Substitutions in a nanobody against a Roseateles diguanylate cyclase domain-containing protein

The surface covered by the binder lay across the helices, strands and adjoining loops of its target, a diguanylate cyclase domain-containing protein from Roseateles. It mixed small hydrophobic patches with charged and polar side chains. The binder was a nanobody (VHH) of 118 residues. All structures and outcomes here were computed by a structure prediction model, not measured, and real binding may differ.

Target sequence: MQNEATADITLFTERQRIELMGLPELISLPNLQGFAKLVGRELNQGRRFGTRPAVLLMDVAVHEPLGAPAAPSQHALALLDALGARLRSRVRGTDVVARIGEQRFGVVLQNVERANVYVIQERLEKVLGGAYELAPHPLYASLASGITKCECPRIGGSELTRAAEVALSHSLPAHARQASAPRMAVRHAG

Starting nanobody: EVQLVESGGGLVQPGGSLRLSCAASGFTISDYWMSWVRQAPGKGLEWIGRIFPLGTTDYNPSLKSLVTISRDNSKNTLYLQMNSLRAEDTATYYCAREKNVLDGFDYWGQGTTVTVSS

A model of the two together, with the target as the first chain:
Amino acid sequence: MQNEATADITLFTERQRIELMGLPELISLPNLQGFAKLVGRELNQGRRFGTRPAVLLMDVAVHEPLGAPAAPSQHALALLDALGARLRSRVRGTDVVARIGEQRFGVVLQNVERANVYVIQERLEKVLGGAYELAPHPLYASLASGITKCECPRIGGSELTRAAEVALSHSLPAHARQASAPRMAVRHAG
Amino acid sequence: EVQLVESGGGLVQPGGSLRLSCAASGFTISDYWMSWVRQAPGKGLEWIGRIFPLGTTDYNPSLKSLVTISRDNSKNTLYLQMNSLRAEDTATYYCAREKNVLDGFDYWGQGTTVTVSS
């Protein structure tokens, strides 16, 4: 449980902004299959209104300061809550924002026909990443994301979501890249 | 609790085929990116490929023609089909659950050993 008065000014500020602006809360989903259904509904709405959405998927990694012990799960969840609130406040009310499981976020960006969605992706990564001032010590977020714009007028929600998922899987940070291979954990018991 | 148990390894002749299994418990396999990884003796880990929650597969380009990843969601089991095996495919094969693209794998099994030898 988070101490709102002293733990995270970012979360408190973003929740106040969300409420003042009348933004819908982000949607919690257990898995990507549920998100794909939401994408499908948004694609149907887009066709009705002559718009084509983009789908953004984001993974978040939580880091402790150098020398700090591994964060307890509730501390890491506090960062994810703050990041989710910030994401909600930095996209429009007509955009769908979902948390998928614990550490992944999905966004359906509406009315982006004239936008360079990769610029939006880059700005969101910059705004969401970095330090979060949480008790007992700050935590850091790094992000990877994949984005795909609806280019085919009859694409289904599952297909568009799969394209975003593949894009995410190929989005390694520049300094960590070994082409085509996923990042391996440093150690596992086992 | 999360467990991954690989099976199906053994001795196979060059040119042969083998199917490995990975039984998962404590979580639903179709909710996660699931990967196969191998480690040849004295070598580092080599990623083979993954299957996504929505069923798409993605492979290491150097292995794509030799392997197929599939799963049976009703059995919560991941499979690796390997064909045209060569001595360099001798390795311990692991299935692994990806936490996310940034953190890598959070769980993997103890592996199953494949030896390709005449």

Residues were numbered sequentially along each chain, not by an antibody scheme. In the starting complex, Trp33 of the binder's first binding loop, CDR1, lay against target Arg104, Glu165, Leu168 and Ser169. In CDR2, Phe52 and Leu54 rested on the target's helices, while Val101 and Leu102 of CDR3 reached the strands around target Asp59. Each design was made from the best one so far, called the template, and compared with it.

1. Leu54Ile appeared, in the prediction, to render the binder far less potent at binding the target than the template. In CDR2, Leu54 had nestled among target Leu32, Gln33, Thr161 and Arg162, where two helices meet. With isoleucine, the model could not place the binder reliably, so there were no new contacts to examine. Isoleucine has the size and hydrophobicity of leucine but branches closer to the backbone, which suggested that shape mattered here. The starting design remained the template.

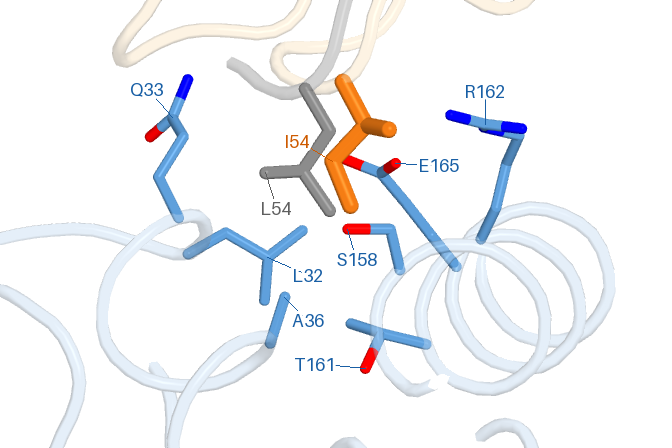
Leu54Ile, with the old side chain in gray, the new one in orange and target residues, including Leu32, Gln33, Thr161 and Arg162, in blue. Dashes in these pictures mark polar contacts in a single prediction; a bond that most other predictions lack is treated as absent in the text.

2. Asp58Gln with Asp103Leu was predicted to improve binding. In CDR2, Asp58 had hydrogen-bonded to target His170, and the longer Gln58 kept that bond while adding one to target Ser169. In CDR3, Asp103 had only grazed target Ala61, whereas Leu103 settled against it. An amide can both donate and accept hydrogen bonds, and leucine suits an alanine methyl group better than a carboxylate does, so either substitution could have helped. Both were carried forward in the new template.

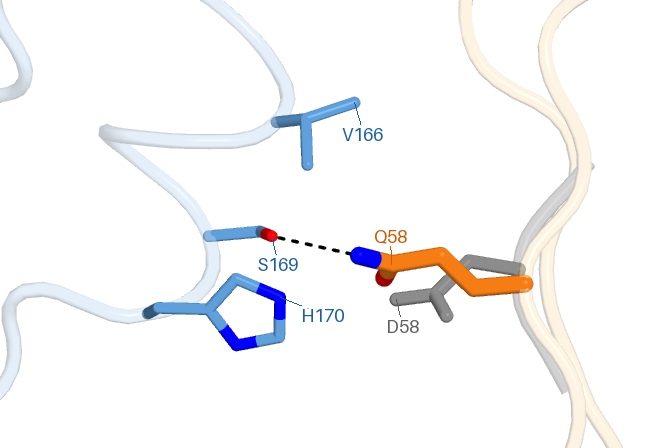
Asp58Gln beside target Val166, Ser169 and His170.

3. Under Thr56Val and Lys99His, the modelled interface became weaker. Thr56 in CDR2 had lightly brushed target Arg162 and Val166, and Val56 made closer contact with that arginine. Lys99 in CDR3 had skimmed target Glu102 and Gln103, while His99 kept only the faint contact with the glutamine. Binder Trp33 also stopped resting against target Glu165. That loss, or the removal of a positive charge near target Glu102, may have outweighed the closer fit of valine. Neither substitution was kept.

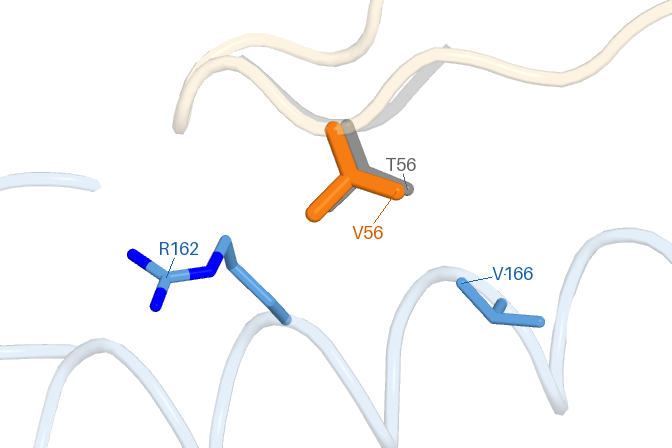
Thr56Val with target Arg162 and Val166.

4. Phe52Ile with Phe105Ala yielded a binder expected to grip the target far less firmly than the template. Phe52 in CDR2 had spanned target Glu165, Val166 and Ser169 along a helix, but Ile52 reached only the glutamate. Phe105 in CDR3 had covered Pro182 and Met184 in a target loop, whereas Ala105 made just a glancing contact with target Arg183. Binder Thr56 gained contact with target Val166, but binder Pro53 and Leu54 both lost their hold on target Gln33. Shrinking both rings probably gave up too much buried surface, though the cost could not be divided between them. The template was unchanged.

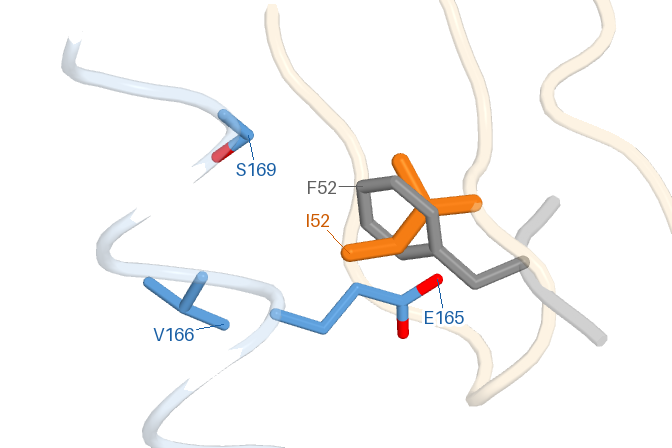
Phe52Ile next to target Glu165, Val166 and Ser169.

5. Per the model, binding after Phe52Thr and Phe105Ile moved sharply downward. Thr52 touched and hydrogen-bonded to target Glu165 but did not cover target Val166 and Ser169 as the ring had. Ile105 lay against target His175 instead of Pro182 and Met184. The binder shifted on the target, and its Gln58 lost the bond to target His170. The new polar bond apparently could not make up for the displaced nonpolar contacts, and the pair was dropped.

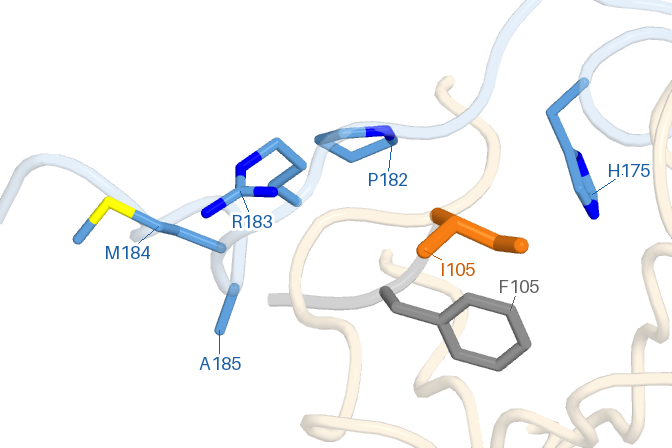
Phe105Ile with target His175 and the stretch from Pro182 to Ala185.

6. Leu54Ile with Phe105Ile was predicted to leave the binder much less potent than the template. Leu54 had bridged the helices around target Leu32 and Arg162, and Phe105 had lain over target Pro182 and Met184. No dependable arrangement of the complex emerged after the substitutions. Leu54Ile alone had done the same in design 1 and may have been sufficient, so this design said little about isoleucine at binder position 105. The template stayed as it was.

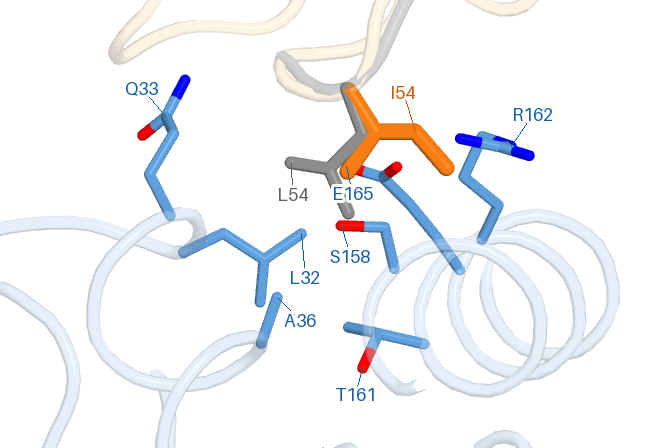
Leu54Ile, with the variant laid onto the earlier design's pose, among target Leu32, Gln33, Thr161 and Arg162.

7. Trp33Tyr greatly weakened predicted binding. The CDR1 tryptophan had spread across target Arg104, Glu165, Leu168 and Ser169 and hydrogen-bonded to the glutamate. Tyr33 kept contact with the arginine but otherwise turned to target Asp59, which it touched and hydrogen-bonded to. Binder Leu54 and Thr56 picked up bonds to target Glu165, while binder Gln58 lost its bonds to target Ser169 and His170. Tyrosine is also an aromatic hydrogen-bond donor, but its smaller ring and differently placed donor seemed unable to reproduce the fit of the indole along the helix. Trp33 was retained.

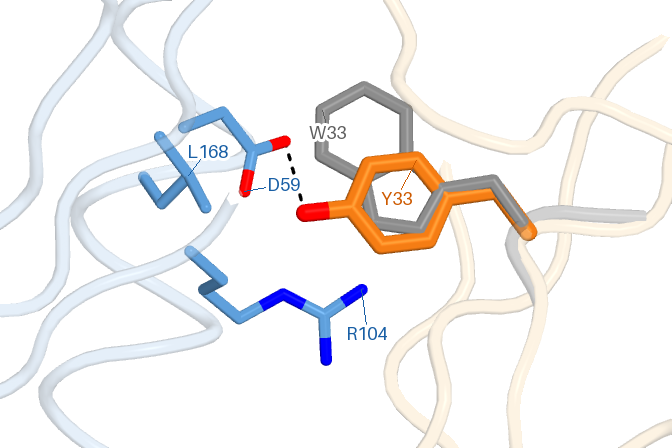
Trp33Tyr, with the old binder laid onto the new pose, near target Asp59, Arg104 and Leu168.

8. Under Phe52Asp, the interface was expected to become far weaker. Phe52 had covered target Glu165, Val166 and Ser169, and with aspartate there the model found no trustworthy placement for the binder. The likely reason was that the substitution removed a nonpolar surface and brought a negative charge next to the target's glutamate. It was not carried forward.

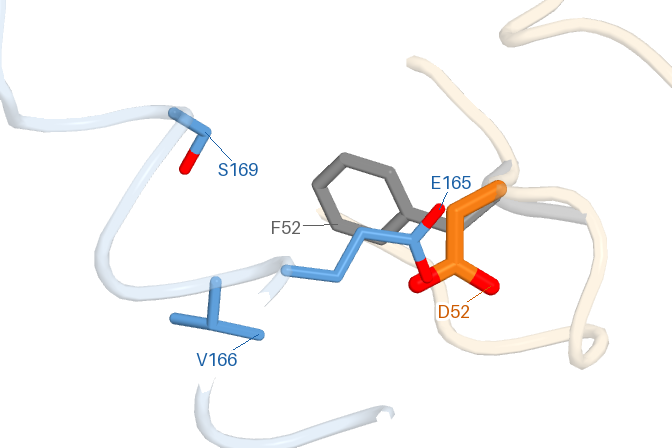
Phe52Asp, with the variant superimposed on the earlier design's pose, beside target Glu165, Val166 and Ser169.

9. Pro53Thr with Gly104Pro yielded a binder predicted to grip the target about as firmly as the template. Pro53 in CDR2 had made a backbone hydrogen bond to target Gln33. Thr53 instead leaned on target Leu32 and bonded to target Glu165 through both backbone and side chain. In CDR3, Gly104 had been in marginal contact with target Arg183 and Ala185, whereas Pro104 held no lasting contact, and binder Leu103 came away from target Ala61. A gain in one loop may have cancelled a loss in the other, although both substitutions could simply have been neutral. The template was kept.

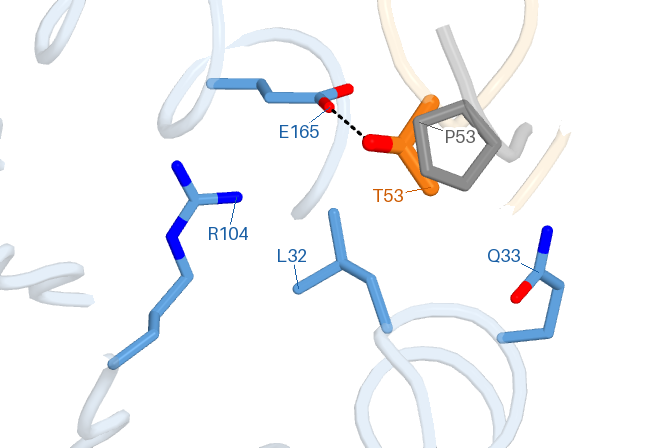
Pro53Thr among target Leu32, Gln33, Arg104 and Glu165.

10. After Trp33Gln and Gln58Ser, computed binding moved steeply downward. The broad contact of Trp33 and its bond to target Glu165 gave way to a slight touch between binder Gln33 and target Arg104. Ser58 found no steady partner, presumably being too short to reach target Ser169 and His170 as Gln58 had. Binder Thr56 gained contact with target Val166. The result agreed with design 7 on the value of the indole, but the serine may have shared the cost. Neither substitution was adopted.

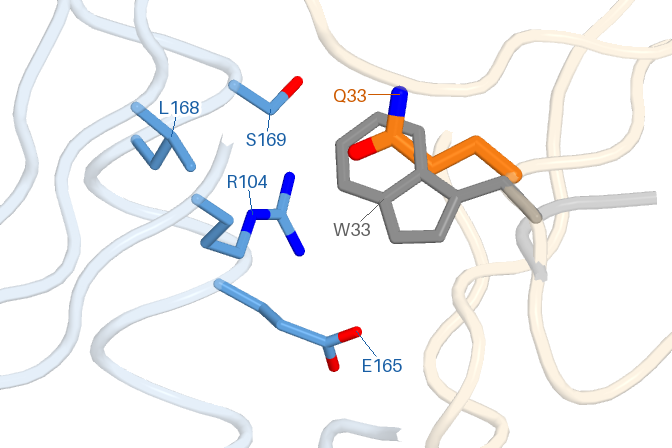
Trp33Gln with target Arg104, Glu165, Leu168 and Ser169.

11. Phe52Leu with Phe105Met appeared, in the model, to render the binder more potent at binding the target. Leu52 kept the contact with target Glu165 but not those with Val166 and Ser169, and Met105 kept target Pro182 but not Met184. Binder Leu54 gained a backbone bond to target Arg162, and binder Thr56 settled on target Val166. Meanwhile binder Trp33 left target Arg104, and binder Gln58 lost its bond to target His170. These mixed changes did not clearly explain the gain. Leucine and methionine keep hydrophobic bulk without branching next to the backbone, which may have suited these sites better than the earlier replacements. Both entered the template.

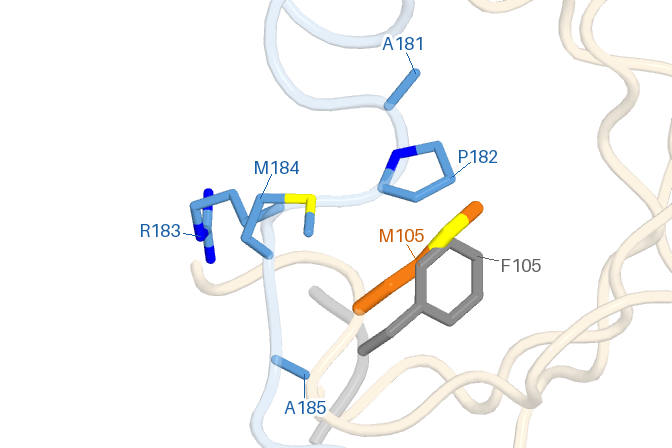
Phe105Met along the target stretch from Ala181 to Ala185.

12. Arg50Tyr was predicted to weaken binding. Arg50 in CDR2 had made no persistent contact with the target, whereas Tyr50 lay against target Arg177. Binder Leu54 gained contact with target Glu165, including a backbone bond, but binder Trp33 lost its hydrogen bond to that glutamate. An aromatic ring is usually a better neighbour for arginine than another positive charge, so the cost may have been indirect, through the disturbed tryptophan. Arg50 stayed.

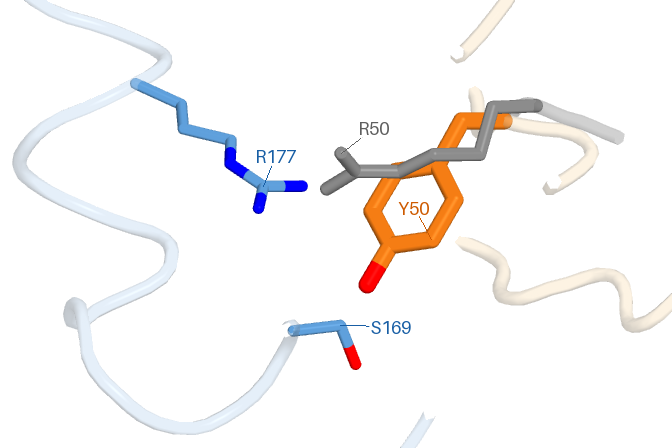
Arg50Tyr near target Ser169 and Arg177.

13. Under Asp31Thr and Thr56Trp, the predicted interface became much weaker. Asp31 in CDR1 had touched and hydrogen-bonded to target Asn31, and Thr56 in CDR2 had rested on target Val166. The model settled on no convincing complex for this design. Tryptophan may have been too bulky beside the helix, or threonine may have lost the bond that aspartate made, and the pair could not distinguish these explanations. Both substitutions were discarded.

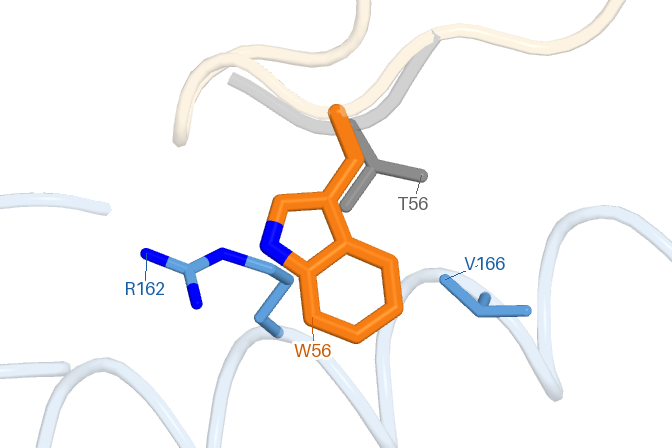
Thr56Trp, with the variant laid onto the earlier design's pose, beside target Arg162 and Val166.

14. Pro53Ser yielded a binder expected to grip the target more firmly than the template. Pro53 had lain against target Leu32 and Glu165, with a backbone bond to target Gln33. Ser53 kept the leucine contact and the glutamine bond, and it bonded to target Glu165 through both backbone and side chain. Binder Arg50 gained a bond to the backbone of target Ser169, and binder Leu52 extended over target Val166 and Ser169. Unlike proline, serine offers a backbone NH and a hydroxyl to a carboxylate, which probably contributed. Threonine had made similar bonds in design 9 with no net gain, but it lacked the bond to target Gln33 and came with Gly104Pro. Ser53 joined the template.

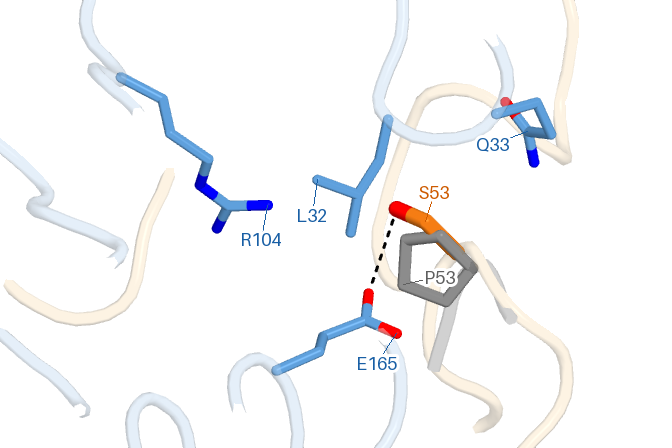
Pro53Ser with target Leu32, Gln33, Arg104 and Glu165.

15. Per the model, binding after Leu54Val fell far below that of the template. Leu54 had touched target Leu32, Gln33, Thr161, Arg162 and Glu165, with backbone bonds to the arginine and glutamate. Val54 retained only contact with the arginine and the backbone bond to the glutamate. The binder moved, and its Met105 came off target Pro182. Like isoleucine, valine branches next to the backbone, and it is also shorter, so it probably could not fill the space between the helices. The substitution was not kept.

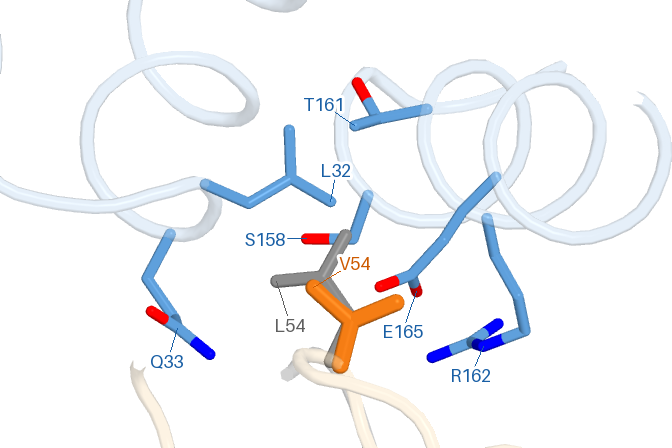
Leu54Val among target Leu32, Gln33, Thr161, Arg162 and Glu165.

The best overall was design 14, which carried Phe52Leu, Pro53Ser, Asp58Gln, Asp103Leu and Phe105Met. It was predicted to bind far better than the starting nanobody, and its interface was modelled with confidence.

Final nanobody: EVQLVESGGGLVQPGGSLRLSCAASGFTISDYWMSWVRQAPGKGLEWIGRILSLGTTQYNPSLKSLVTISRDNSKNTLYLQMNSLRAEDTATYYCAREKNVLLGMDYWGQGTTVTVSS

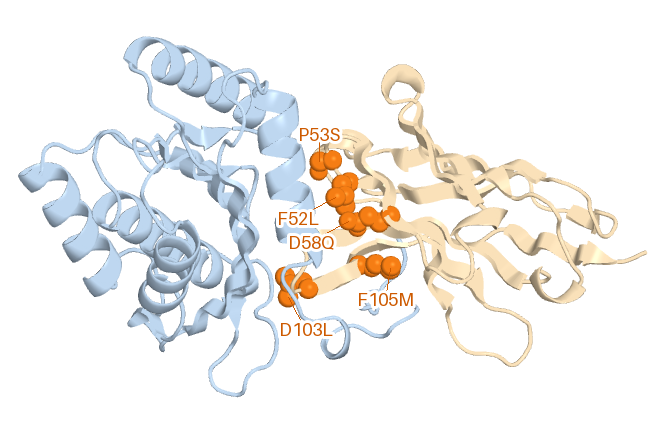
The whole final complex, with the target in pale blue, the binder in pale orange and the side chains that differ from the start as orange spheres.

The predictions favored a binder that surrounded target Glu165 with hydrogen-bond donors and fitted the neighbouring helices closely. On the binder, this meant tryptophan at 33, leucine at 54 and a small hydroxyl side chain, serine, at 53. They also favored leucine at 52 with methionine at 105, and glutamine at 58 with leucine at 103, though these gains were seen only in pairs. In CDR3, hydrophobic side chains covered the target's strands around Ala61 and its loop at Pro182 and Met184, with binder Val101 and Leu102 taking part but never varied. The predictions argued against isoleucine or valine at binder position 54, a smaller side chain at 33, a negative charge at 52 and tyrosine at 50. Less certainly, because the substitutions came in pairs, they disfavored small or β-branched residues at 52 and 105, and valine or tryptophan at 56.